# Editing an antibody Fv against elongation factor 1-beta

The target, elongation factor 1-beta from the TACK group: MALINIIYKIMPSEPGEELASKIVSSIRDRVKSLNATLRDYKIEPLAFGLYTIKVLFTVPEEDDNVIDSLEDILRNTSGVSSIEVVGMTRL

The starting Fv, with heavy (HC) and light (LC) chains each numbered sequentially: VH: QVQLQQSGAELVRPGASVTLSCKASGYNIRNKPIHWVKQTPVHGLEWIGTIVPGVGFIAYNQKFKGKAILTAGKSSSTAYMELRSLTSEDSAVYYCTGFYGDDQYWGQGTLVTVSA VL: DVVMTQTPLSLPVSLGDQASISCRSSQSSQDLFDPPLLHWYLQKPGQSPNLLIYKTSDLMSGVPDRFSGSGSGTDFTLKISRVEAEDLGVYFCSQEGMNSTTFGGGTKLEIK

Modelled complex:
């Protein structure tokens, strides 16, 4: 059973580190039912008070449904403007 | 019978562009990385970039940004690499490679010769 | 950028010899988001590269147990306990990150 690591970059809809932290907490709660593990995250300043969020997930390689569900959760989390995959590796 | 089949050899002139293809048989490439690798006697193996078509992920080696453009055709299970503004430095064998299950598959390689 | 340095560039052997090939990366990933995955490939003449060892020490299916891989941090080694004719060719290491891959320069294993 092969696993993959995926890094998503998440752009919050508004400035502020507190919103970025709330987004991460919401994502952690909302993904509990998926076969996906939030391994770590980073909140990094971008510009003009905006922050970017990077989240590292581990998921089963053969389960496209988990990837699709994860992306839906990330896109639909309150305060999220957009998501983008910025890294992927097979474990 | 999983296979990556690459397009045939190319003889091209400097300044032209060429598009190489890598067709996956026996699996689909939607959520699977396809890597492109350049091989020359001088530099050995060089990673050009990676595409994961279904998730929209593309990463390039900085050396090849602007030189190589990676795309994929979902319905045909084919990955493509365009090489632009060709020079003699682009003469090489180009490979595609990716995993299916526990095995890594390599295409047979495509020879590109850039000659005036 | 990561630079992978392989030594030696050429390794002449007699059949039955032990062989050892070194691979050193210019940096060890300290970031959870860029874990080091170190692999070894063999390219025989006229063939595509073939993955031998995945993630430092995991032999791929069909690879004889005379091959072994070890290492950590920035220093990695591939060993062949008894070289056979089918082992001749060029060995490459690679380091795979989340959005990049770097190959070593290669080591040619050849008969003295």
């Amino acid at each position: 059973m092969a696993l993959i690591n995926i890094i998503y970059k998440i752009m919050p809809s508004e400035p502020g580190e507190e919103l970025a932290s709330k987004i991460v907490s919401s994502i952690r709660d909302r993904v509990k039912s998926l076969n996906a593990t939030l391994r770590d995250y980073k909140i990094e300043p971008l510009a003009f008070g905006l922050y970017t969020i990077k989240v590292l997930f581990t998921v089963p390689e053969e389960d496209d449904n988990v990837i699709d569900s994860l992306e839906d959760i990330l896109r639909n989390t309150s305060g999220v403007s957009s998501i983008e995959v910025v890294g992927m590796t097979r474990l | 019978q999983v296979q990556l089949q690459q397009s045939g050899a190319e003889l091209v002139r400097p300044g032209a562009s060429v598009t190489l293809s890598c067709k996956a048989s026996g699996y689909n490439i939607r959520n699977k990385p396809i890597h492109w690798v350049k091989q020359t006697p001088v530099h050995g193996l060089e990673w050009i970039g990676t595409i994961v078509p279904g998730v929209g992920f593309i990463a390039y080696n900085q050396k090849f940004k602007g030189k190589a453009i990676l795309t994929a055709g979902k319905s045909s299970s084919t990955a493509y690499m365009e090489l632009r503004s060709l020079t003699s430095e682009d003469s090489a064998v180009y490979y595609c490679t990716g995993f299916y299950g526990d095995d890594q598959y390599w295409g047979q390689g495509t020879l590109v010769t850039v000659s005036a | 950028d990561v630079v992978m340095t392989q030594t030696p560039l050429s390794l002449p052997v007699s059949l039955g010899d032990q062989a050892s090939i070194s691979c050193r990366s210019s940096q060890s990933s300290q970031d959870l988001f860029d874990p080091p995955l170190l692999h070894w490939y063999l390219q025989k003449p006229g063939q595509s590269p073939n993955l031998l060892i995945y993630k430092t020490s995991d032999l791929m299916s069909g690879v004889p147990d005379r091959f072994s891989g070890s290492g950590s941090g920035t220093d990695f080694t591939l060993k062949i306990s008894r070289v056979e004719a089918e082992d001749l060719g060029v060995y490459f290491c690679s380091q795979e990150g989340m959005n990049s891959t770097t190959f070593g320069g290669g080591t040619k294993l050849e008969i003295k």

All structures and binding effects here are computed by a structure prediction model, not measured.

## HC asparagine 31 to tyrosine, HC phenylalanine 99 to tryptophan

HC Asn31, in CDR-H1, hydrogen-bonds to target Asp64 and touches Ile67 on the same helix. HC Phe99, in CDR-H3, rests against target Arg90. How do larger side chains fare?

Prediction: The mutant is superior by the score and becomes the parent sequence. HC Tyr31 lies across target Asp64, Ile67 and Asp68, hydrogen-bonding to Asp68, while HC Trp99 still meets Arg90. Broader aromatic surfaces may help at either site.

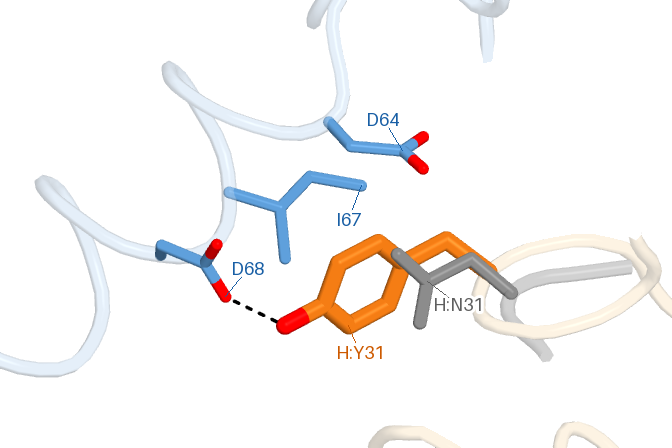
HC asparagine 31 to tyrosine, old side chain gray and new orange, with target Asp64, Ile67 and Asp68 in blue. The close-ups each come from a single predicted structure, whose polar contacts are dashed; only those that persist from model to model count as bonds in the text.

## HC glycine 101 to arginine, LC phenylalanine 33 to histidine

HC Gly101 makes a backbone hydrogen bond to target Arg90. LC Phe33, in CDR-L1, covers a patch of target sheet: Ile7, Asp40, Tyr41, Lys42, Lys54 and Leu56. What do more polar residues do here?

Prediction: By the score, this mutant is inferior, so the parent sequence stays. LC His33 leaves the patch for target Leu91. HC Arg101 keeps the backbone bond, but HC Asp102 loses its salt bridge to Arg90, perhaps because of the added positive charge.

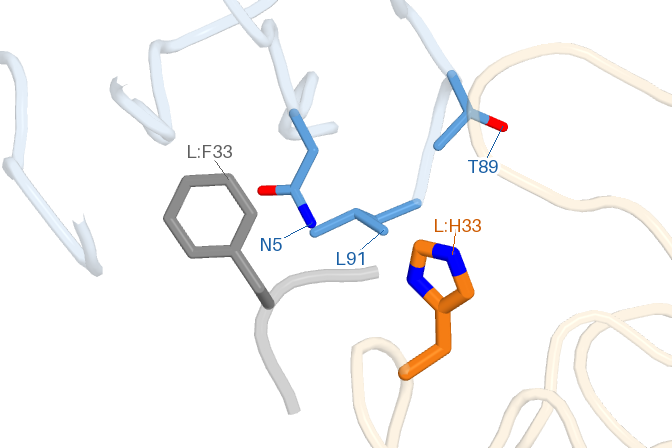
LC phenylalanine 33 to histidine, old binder laid onto the new pose, with target Asn5, Thr89 and Leu91.

## HC phenylalanine 57 to arginine, LC tyrosine 54 to tryptophan

HC Phe57, in CDR-H2, lies along the target strand from Val85 to Met88. Framework residue LC Tyr54 grazes target Arg90 and Leu91. How does this pair compare?

Prediction: It is far inferior by the score and is dropped. LC Trp54 meets target Arg90, but HC Arg57 reaches only Val85 and Val86, and LC Met98 loses its backbone bond to target Met88. A charge probably suits this nonpolar stretch poorly.

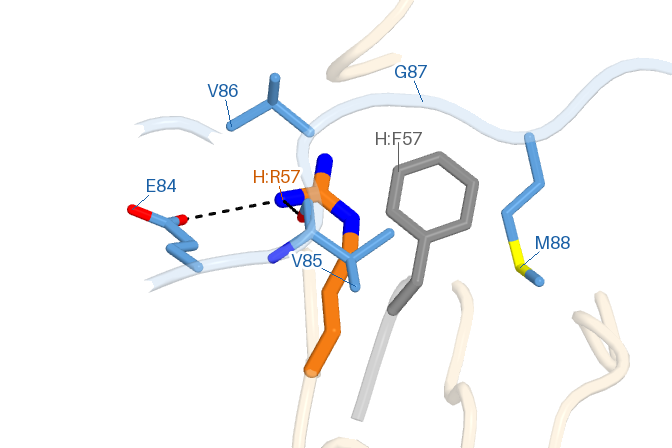
HC phenylalanine 57 to arginine, with target Glu84 through Met88.

## HC asparagine 28 to histidine, HC phenylalanine 57 to methionine

HC Asn28, in CDR-H1, only brushes target Asp64. Can a flexible, nonpolar chain stand in for HC Phe57 along target Val85 to Met88?

Prediction: The score rates the mutant inferior, and neither edit is kept. HC His28 makes no lasting contact, and HC Met57 covers target Val85 to Gly87 but misses Met88. A flat ring may span the strand better.

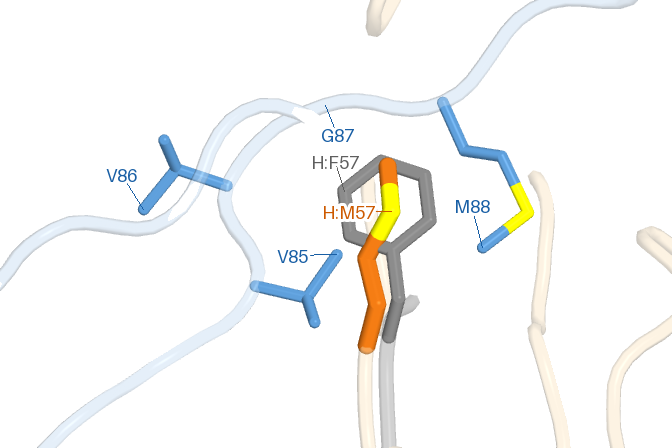
HC phenylalanine 57 to methionine, with target Val85 through Met88.

## LC phenylalanine 33 to glutamate, LC asparagine 99 to tryptophan

The target patch under LC Phe33 includes Lys42 and Lys54, while LC Asn99, in CDR-L3, skims target Val86. What follows from an acid at the first site and a large ring at the second?

Prediction: The result is far inferior by the score and is discarded. The model cannot place this binder reliably, so contacts offer no explanation.

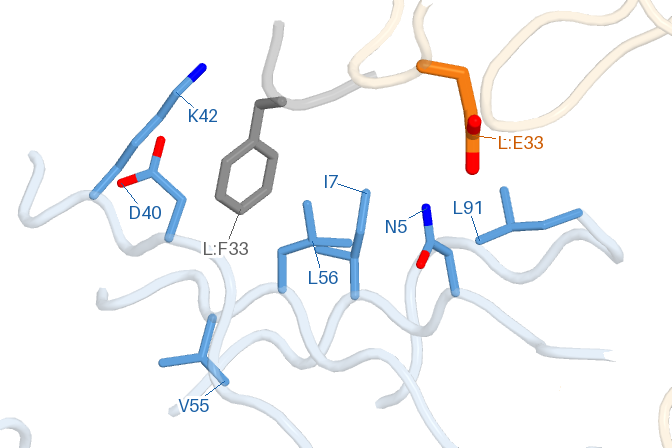
LC phenylalanine 33 to glutamate, mutant laid onto the earlier pose, with target residues including Ile7, Asp40, Lys42 and Leu56.

## HC phenylalanine 57 to threonine, HC tryptophan 99 to glycine

HC Phe57 covers target Val85 to Met88, and HC Trp99 leans on target Arg90. What happens when both shrink?

Prediction: The parent sequence stays, as the mutant is far inferior by the score. The binder shifts, HC Thr57 loses steady contact, and HC Gly99 only grazes target Glu61 and Arg90. The HC Asp102 salt bridge also goes. The rings probably help seat the Fv.

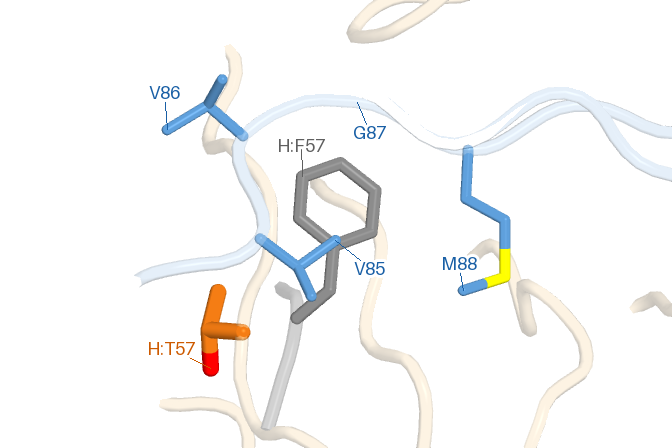
HC phenylalanine 57 to threonine, with target Val85 through Met88.

## LC proline 35 to leucine

LC Pro35 sits in CDR-L1 without steady target contact. Does replacing it matter?

Prediction: This mutant is superior by the score and takes over as the parent sequence. LC Leu35 has no steady contact either, so the cause is unclear. Removing proline's backbone constraint may let the loop settle differently.

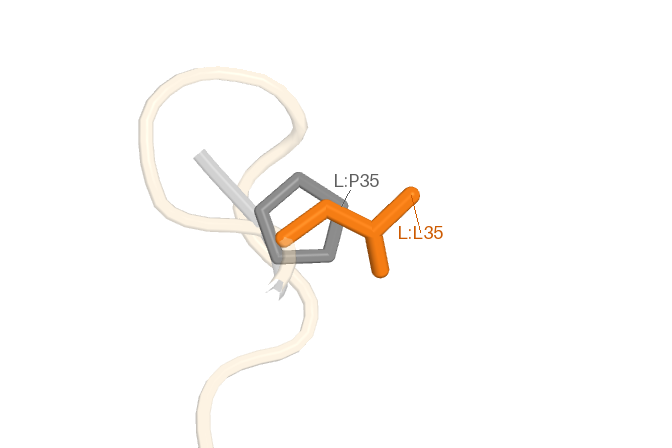
LC proline 35 to leucine, with no target residue close enough to draw.

## HC proline 33 to leucine, LC threonine 101 to isoleucine

HC Pro33, in CDR-H1, just reaches target Met88. LC Thr101, in CDR-L3, has no regular contact. What do larger aliphatic residues bring?

Prediction: Superior by the score, the mutant carries both edits forward. HC Leu33 fits against target Met88, Thr89 and Arg90, and LC Tyr54 gains hydrogen bonds to the backbone of Arg90 and Leu91. LC Ile101 stays out of contact. Leucine's reach is a plausible cause, though this pair cannot isolate it.

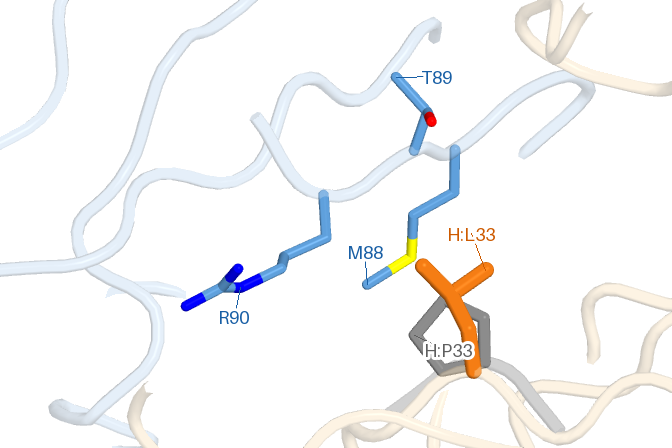
HC proline 33 to leucine, with target Met88, Thr89 and Arg90.

## HC glycine 101 to aspartate, LC methionine 98 to tyrosine

HC Gly101 bonds through its backbone to target Arg90. LC Met98, in CDR-L3, lies between target Asn5 to Ile7 and Gly87 to Thr89, pairing backbones with Met88. How do an acid and a ring perform?

Prediction: They prove inferior by the score and are set aside. Both backbone bonds survive. LC Tyr98 hydrogen-bonds to target Asn5 and gains Leu56 but loses Ile6. LC Asp31 loses its salt bridge to target Lys42, and LC Tyr54 its bond to Leu91. Those losses may outweigh the gains.

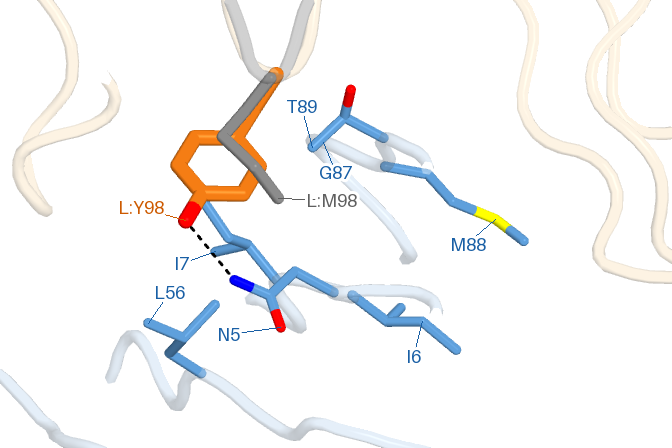
LC methionine 98 to tyrosine, with target Asn5 through Ile7, Leu56 and Gly87 through Thr89.

## HC valine 52 to isoleucine

HC Val52, in CDR-H2, touches target Met88. What does one more carbon do?

Prediction: The mutant is far inferior by the score, and valine stays. HC Ile52 touches the same residue, so the contacts do not explain the drop. Space may be tight here.

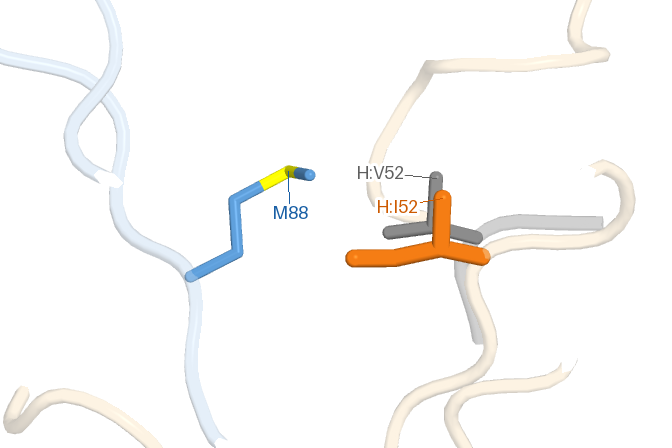
HC valine 52 to isoleucine, with target Met88.

## HC leucine 33 to tyrosine, LC leucine 37 to phenylalanine

HC Leu33 sits against target Met88 to Arg90, and LC Leu37, in CDR-L1, brushes target Thr89 to Leu91. How do aromatic rings compare?

Prediction: The score marks this pair far inferior, and both leucines remain. LC Phe37 meets target Leu91, but HC Tyr33 retains only Arg90, and LC Tyr54 loses its bond to Leu91. One or both rings may be too bulky.

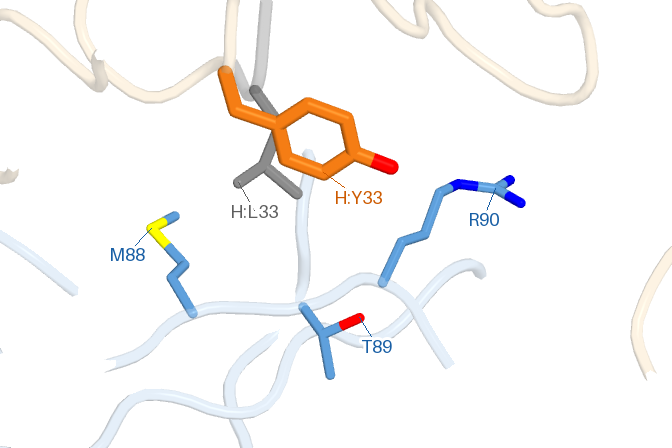
HC leucine 33 to tyrosine, with target Met88, Thr89 and Arg90.

## LC phenylalanine 33 to tyrosine, LC lysine 55 to leucine

LC Phe33 covers the target sheet around Ile7 and Leu56. LC Lys55, in CDR-L2, rests on target Leu91. What comes of adding a hydroxyl and removing a charge?

Prediction: The mutant is left behind, far inferior by the score. LC Tyr33 hydrogen-bonds to the backbone of target Asp40 but keeps only Asp40 and Leu56 from the patch. LC Leu55 scarcely reaches Leu91, and the links from HC Asp102 and LC Tyr54 to the target's end break. One new bond probably cannot repay those losses.

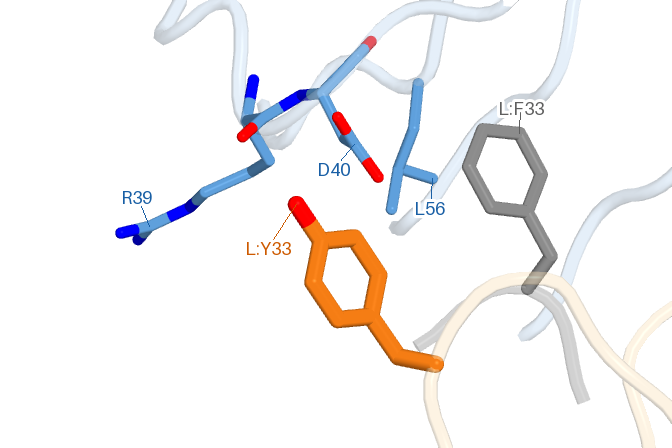
LC phenylalanine 33 to tyrosine, old binder laid onto the new pose, with target Arg39, Asp40 and Leu56.

## HC tyrosine 31 to glutamate

HC Tyr31 spans target Asp64, Ile67 and Asp68, hydrogen-bonding to the last. Can glutamate do that job?

Prediction: Glutamate is far inferior by the score, so tyrosine stays. HC Glu31 keeps only target Ile67 and brings negative charge close to Asp68. Repulsion and lost packing probably both contribute.

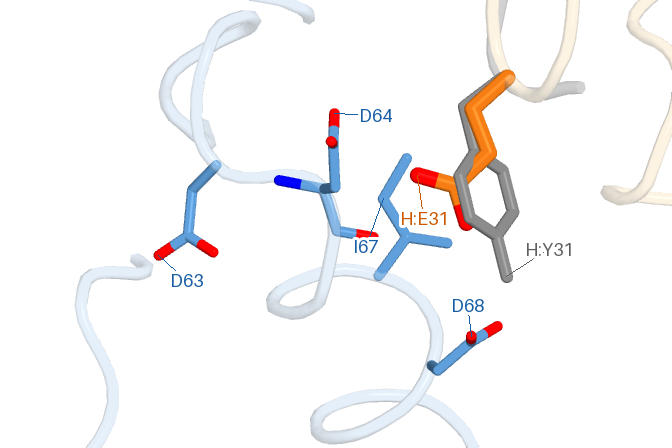
HC tyrosine 31 to glutamate, with target Asp63, Asp64, Ile67 and Asp68.

## LC phenylalanine 33 to leucine, LC glutamate 96 to tyrosine

LC Phe33 lies on the target's sheet patch, and LC Glu96, in CDR-L3, hydrogen-bonds to target Thr89. How does this combination do?

Prediction: It comes out inferior by the score and is not kept. LC Leu33 touches only target Ile7, LC Tyr96 gives up the hydrogen bond, and the HC Asp102 salt bridge disappears. Any of these could contribute.

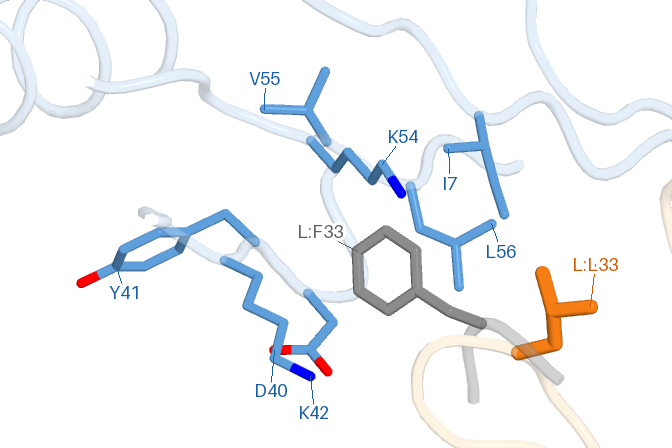
LC phenylalanine 33 to leucine in the double mutant, with target Ile7, Asp40 through Lys42 and Lys54 through Leu56.

## LC phenylalanine 33 to leucine

What if leucine replaces LC Phe33 on that patch while LC Glu96 stays in place?

Prediction: The single mutant is also inferior by the score, leaving the parent sequence unchanged. LC Leu33 reaches target Ile7, Asp40, Lys54 and Leu56 but misses Tyr41, Lys42 and Val55. The patch seems to need the ring's breadth as well as its nonpolar character.

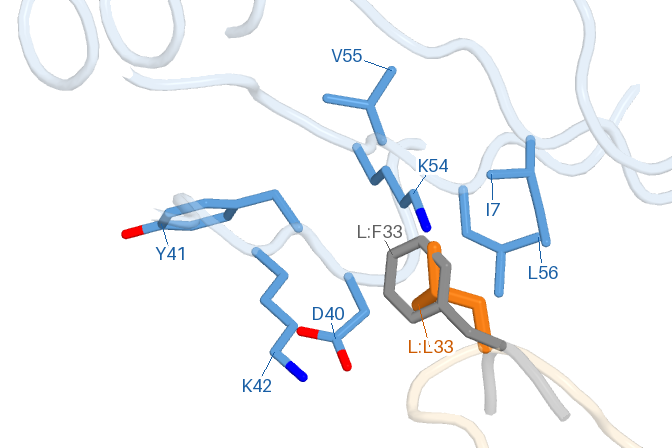
LC phenylalanine 33 to leucine alone, with target Ile7, Asp40 through Lys42 and Lys54 through Leu56.

## HC leucine 33 to proline, LC methionine 98 to leucine

HC Leu33 contacts target Met88 to Arg90, and LC Met98 bridges target Asn5 to Ile7 and Gly87 to Thr89. How does the original proline fare alongside a branched LC residue?

Prediction: By the score the mutant is far inferior, and it is dropped. HC Pro33 touches only target Met88. LC Leu98 keeps the backbone pairing but loses target Ile6. Shorter reach at either position may be responsible.

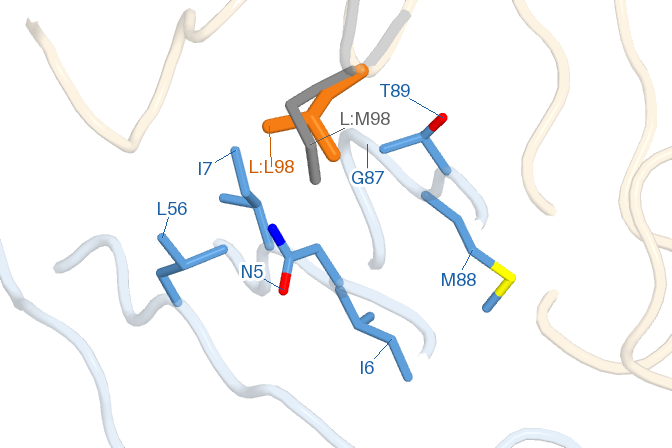
LC methionine 98 to leucine, with target Asn5 through Ile7, Leu56 and Gly87 through Thr89.

## HC leucine 33 to valine

HC Leu33 meets target Met88, Thr89 and Arg90. What changes with one carbon fewer?

Prediction: Valine is inferior by the score, so leucine remains. HC Val33 only grazes target Met88, suggesting that leucine's length matters here.

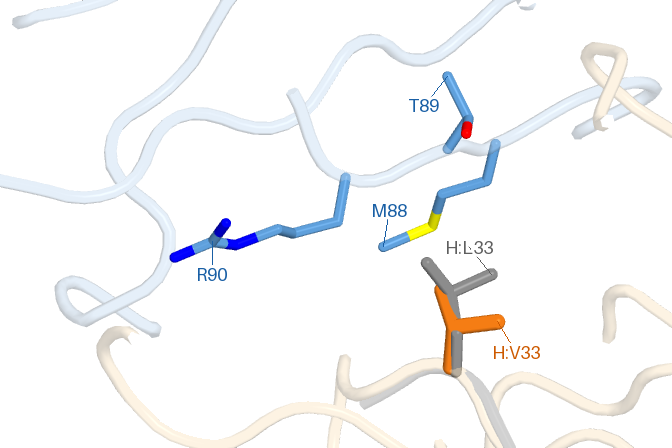
HC leucine 33 to valine, with target Met88, Thr89 and Arg90.

## LC asparagine 99 to leucine

LC Asn99 lightly touches target Val86 and Gly87. How does a nonpolar residue of similar size compare?

Prediction: This edit is far inferior by the score and is not adopted. Local contacts are unchanged and do not explain it. Farther off, LC Tyr54 loses its bond to target Arg90, and LC Lys55 leaves Leu91. Asparagine may help shape CDR-L3.

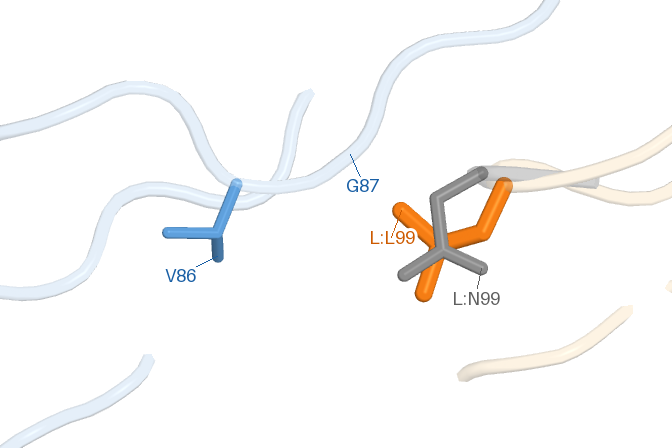
LC asparagine 99 to leucine, with target Val86 and Gly87.

## The best design overall

The last parent sequence carries HC Tyr31, Leu33 and Trp99, with LC Leu35 and Ile101. It is far superior to the start by the score, and its predicted interface is confident.

Its sequence: VH: QVQLQQSGAELVRPGASVTLSCKASGYNIRYKLIHWVKQTPVHGLEWIGTIVPGVGFIAYNQKFKGKAILTAGKSSSTAYMELRSLTSEDSAVYYCTGWYGDDQYWGQGTLVTVSA VL: DVVMTQTPLSLPVSLGDQASISCRSSQSSQDLFDLPLLHWYLQKPGQSPNLLIYKTSDLMSGVPDRFSGSGSGTDFTLKISRVEAEDLGVYFCSQEGMNSITFGGGTKLEIK

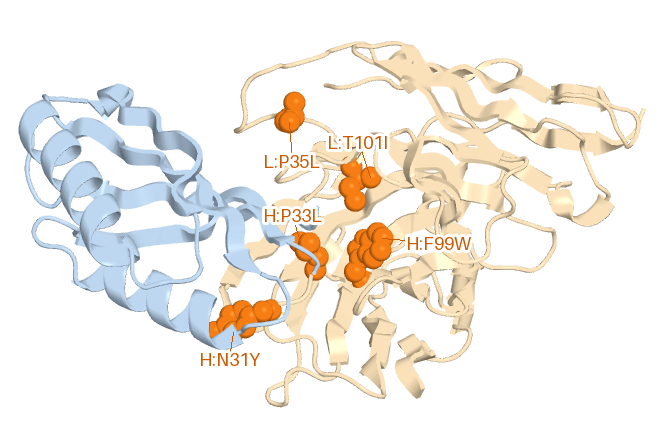
The final complex, target pale blue and binder pale orange, with side chains that differ from the start as orange spheres.

## What this target wants

The predictions favor nonpolar cover along the target strand from Val85 to Arg90: a ring at HC Phe57, a compact HC Val52, the reach of HC Leu33, and a long, flexible LC Met98 pairing backbones with target Met88. Target Arg90 is held by the HC Trp99 ring, the HC Gly101 backbone and the HC Asp102 charge, with hydrogen bonds from LC Tyr54 and LC Glu96 securing the target's end.

On the sheet around target Ile7 and Leu56, the predictions favor a plain aromatic ring, LC Phe33, with LC Asp31 facing target Lys42. On the acidic helix they favor the ring and hydroxyl of HC Tyr31, with HC Arg30 and HC Lys32 pairing with target Asp68 and nearby Glu61. LC Leu35 and LC Asn99 are preferred despite little or no contact.

They argue against negative charge beside target Asp68, a larger residue at HC position 52, a shorter one at HC position 33, and leucine at LC position 99. Every mutant that replaces LC Phe33 or HC Phe57 is also predicted to be inferior, though most carry a second edit.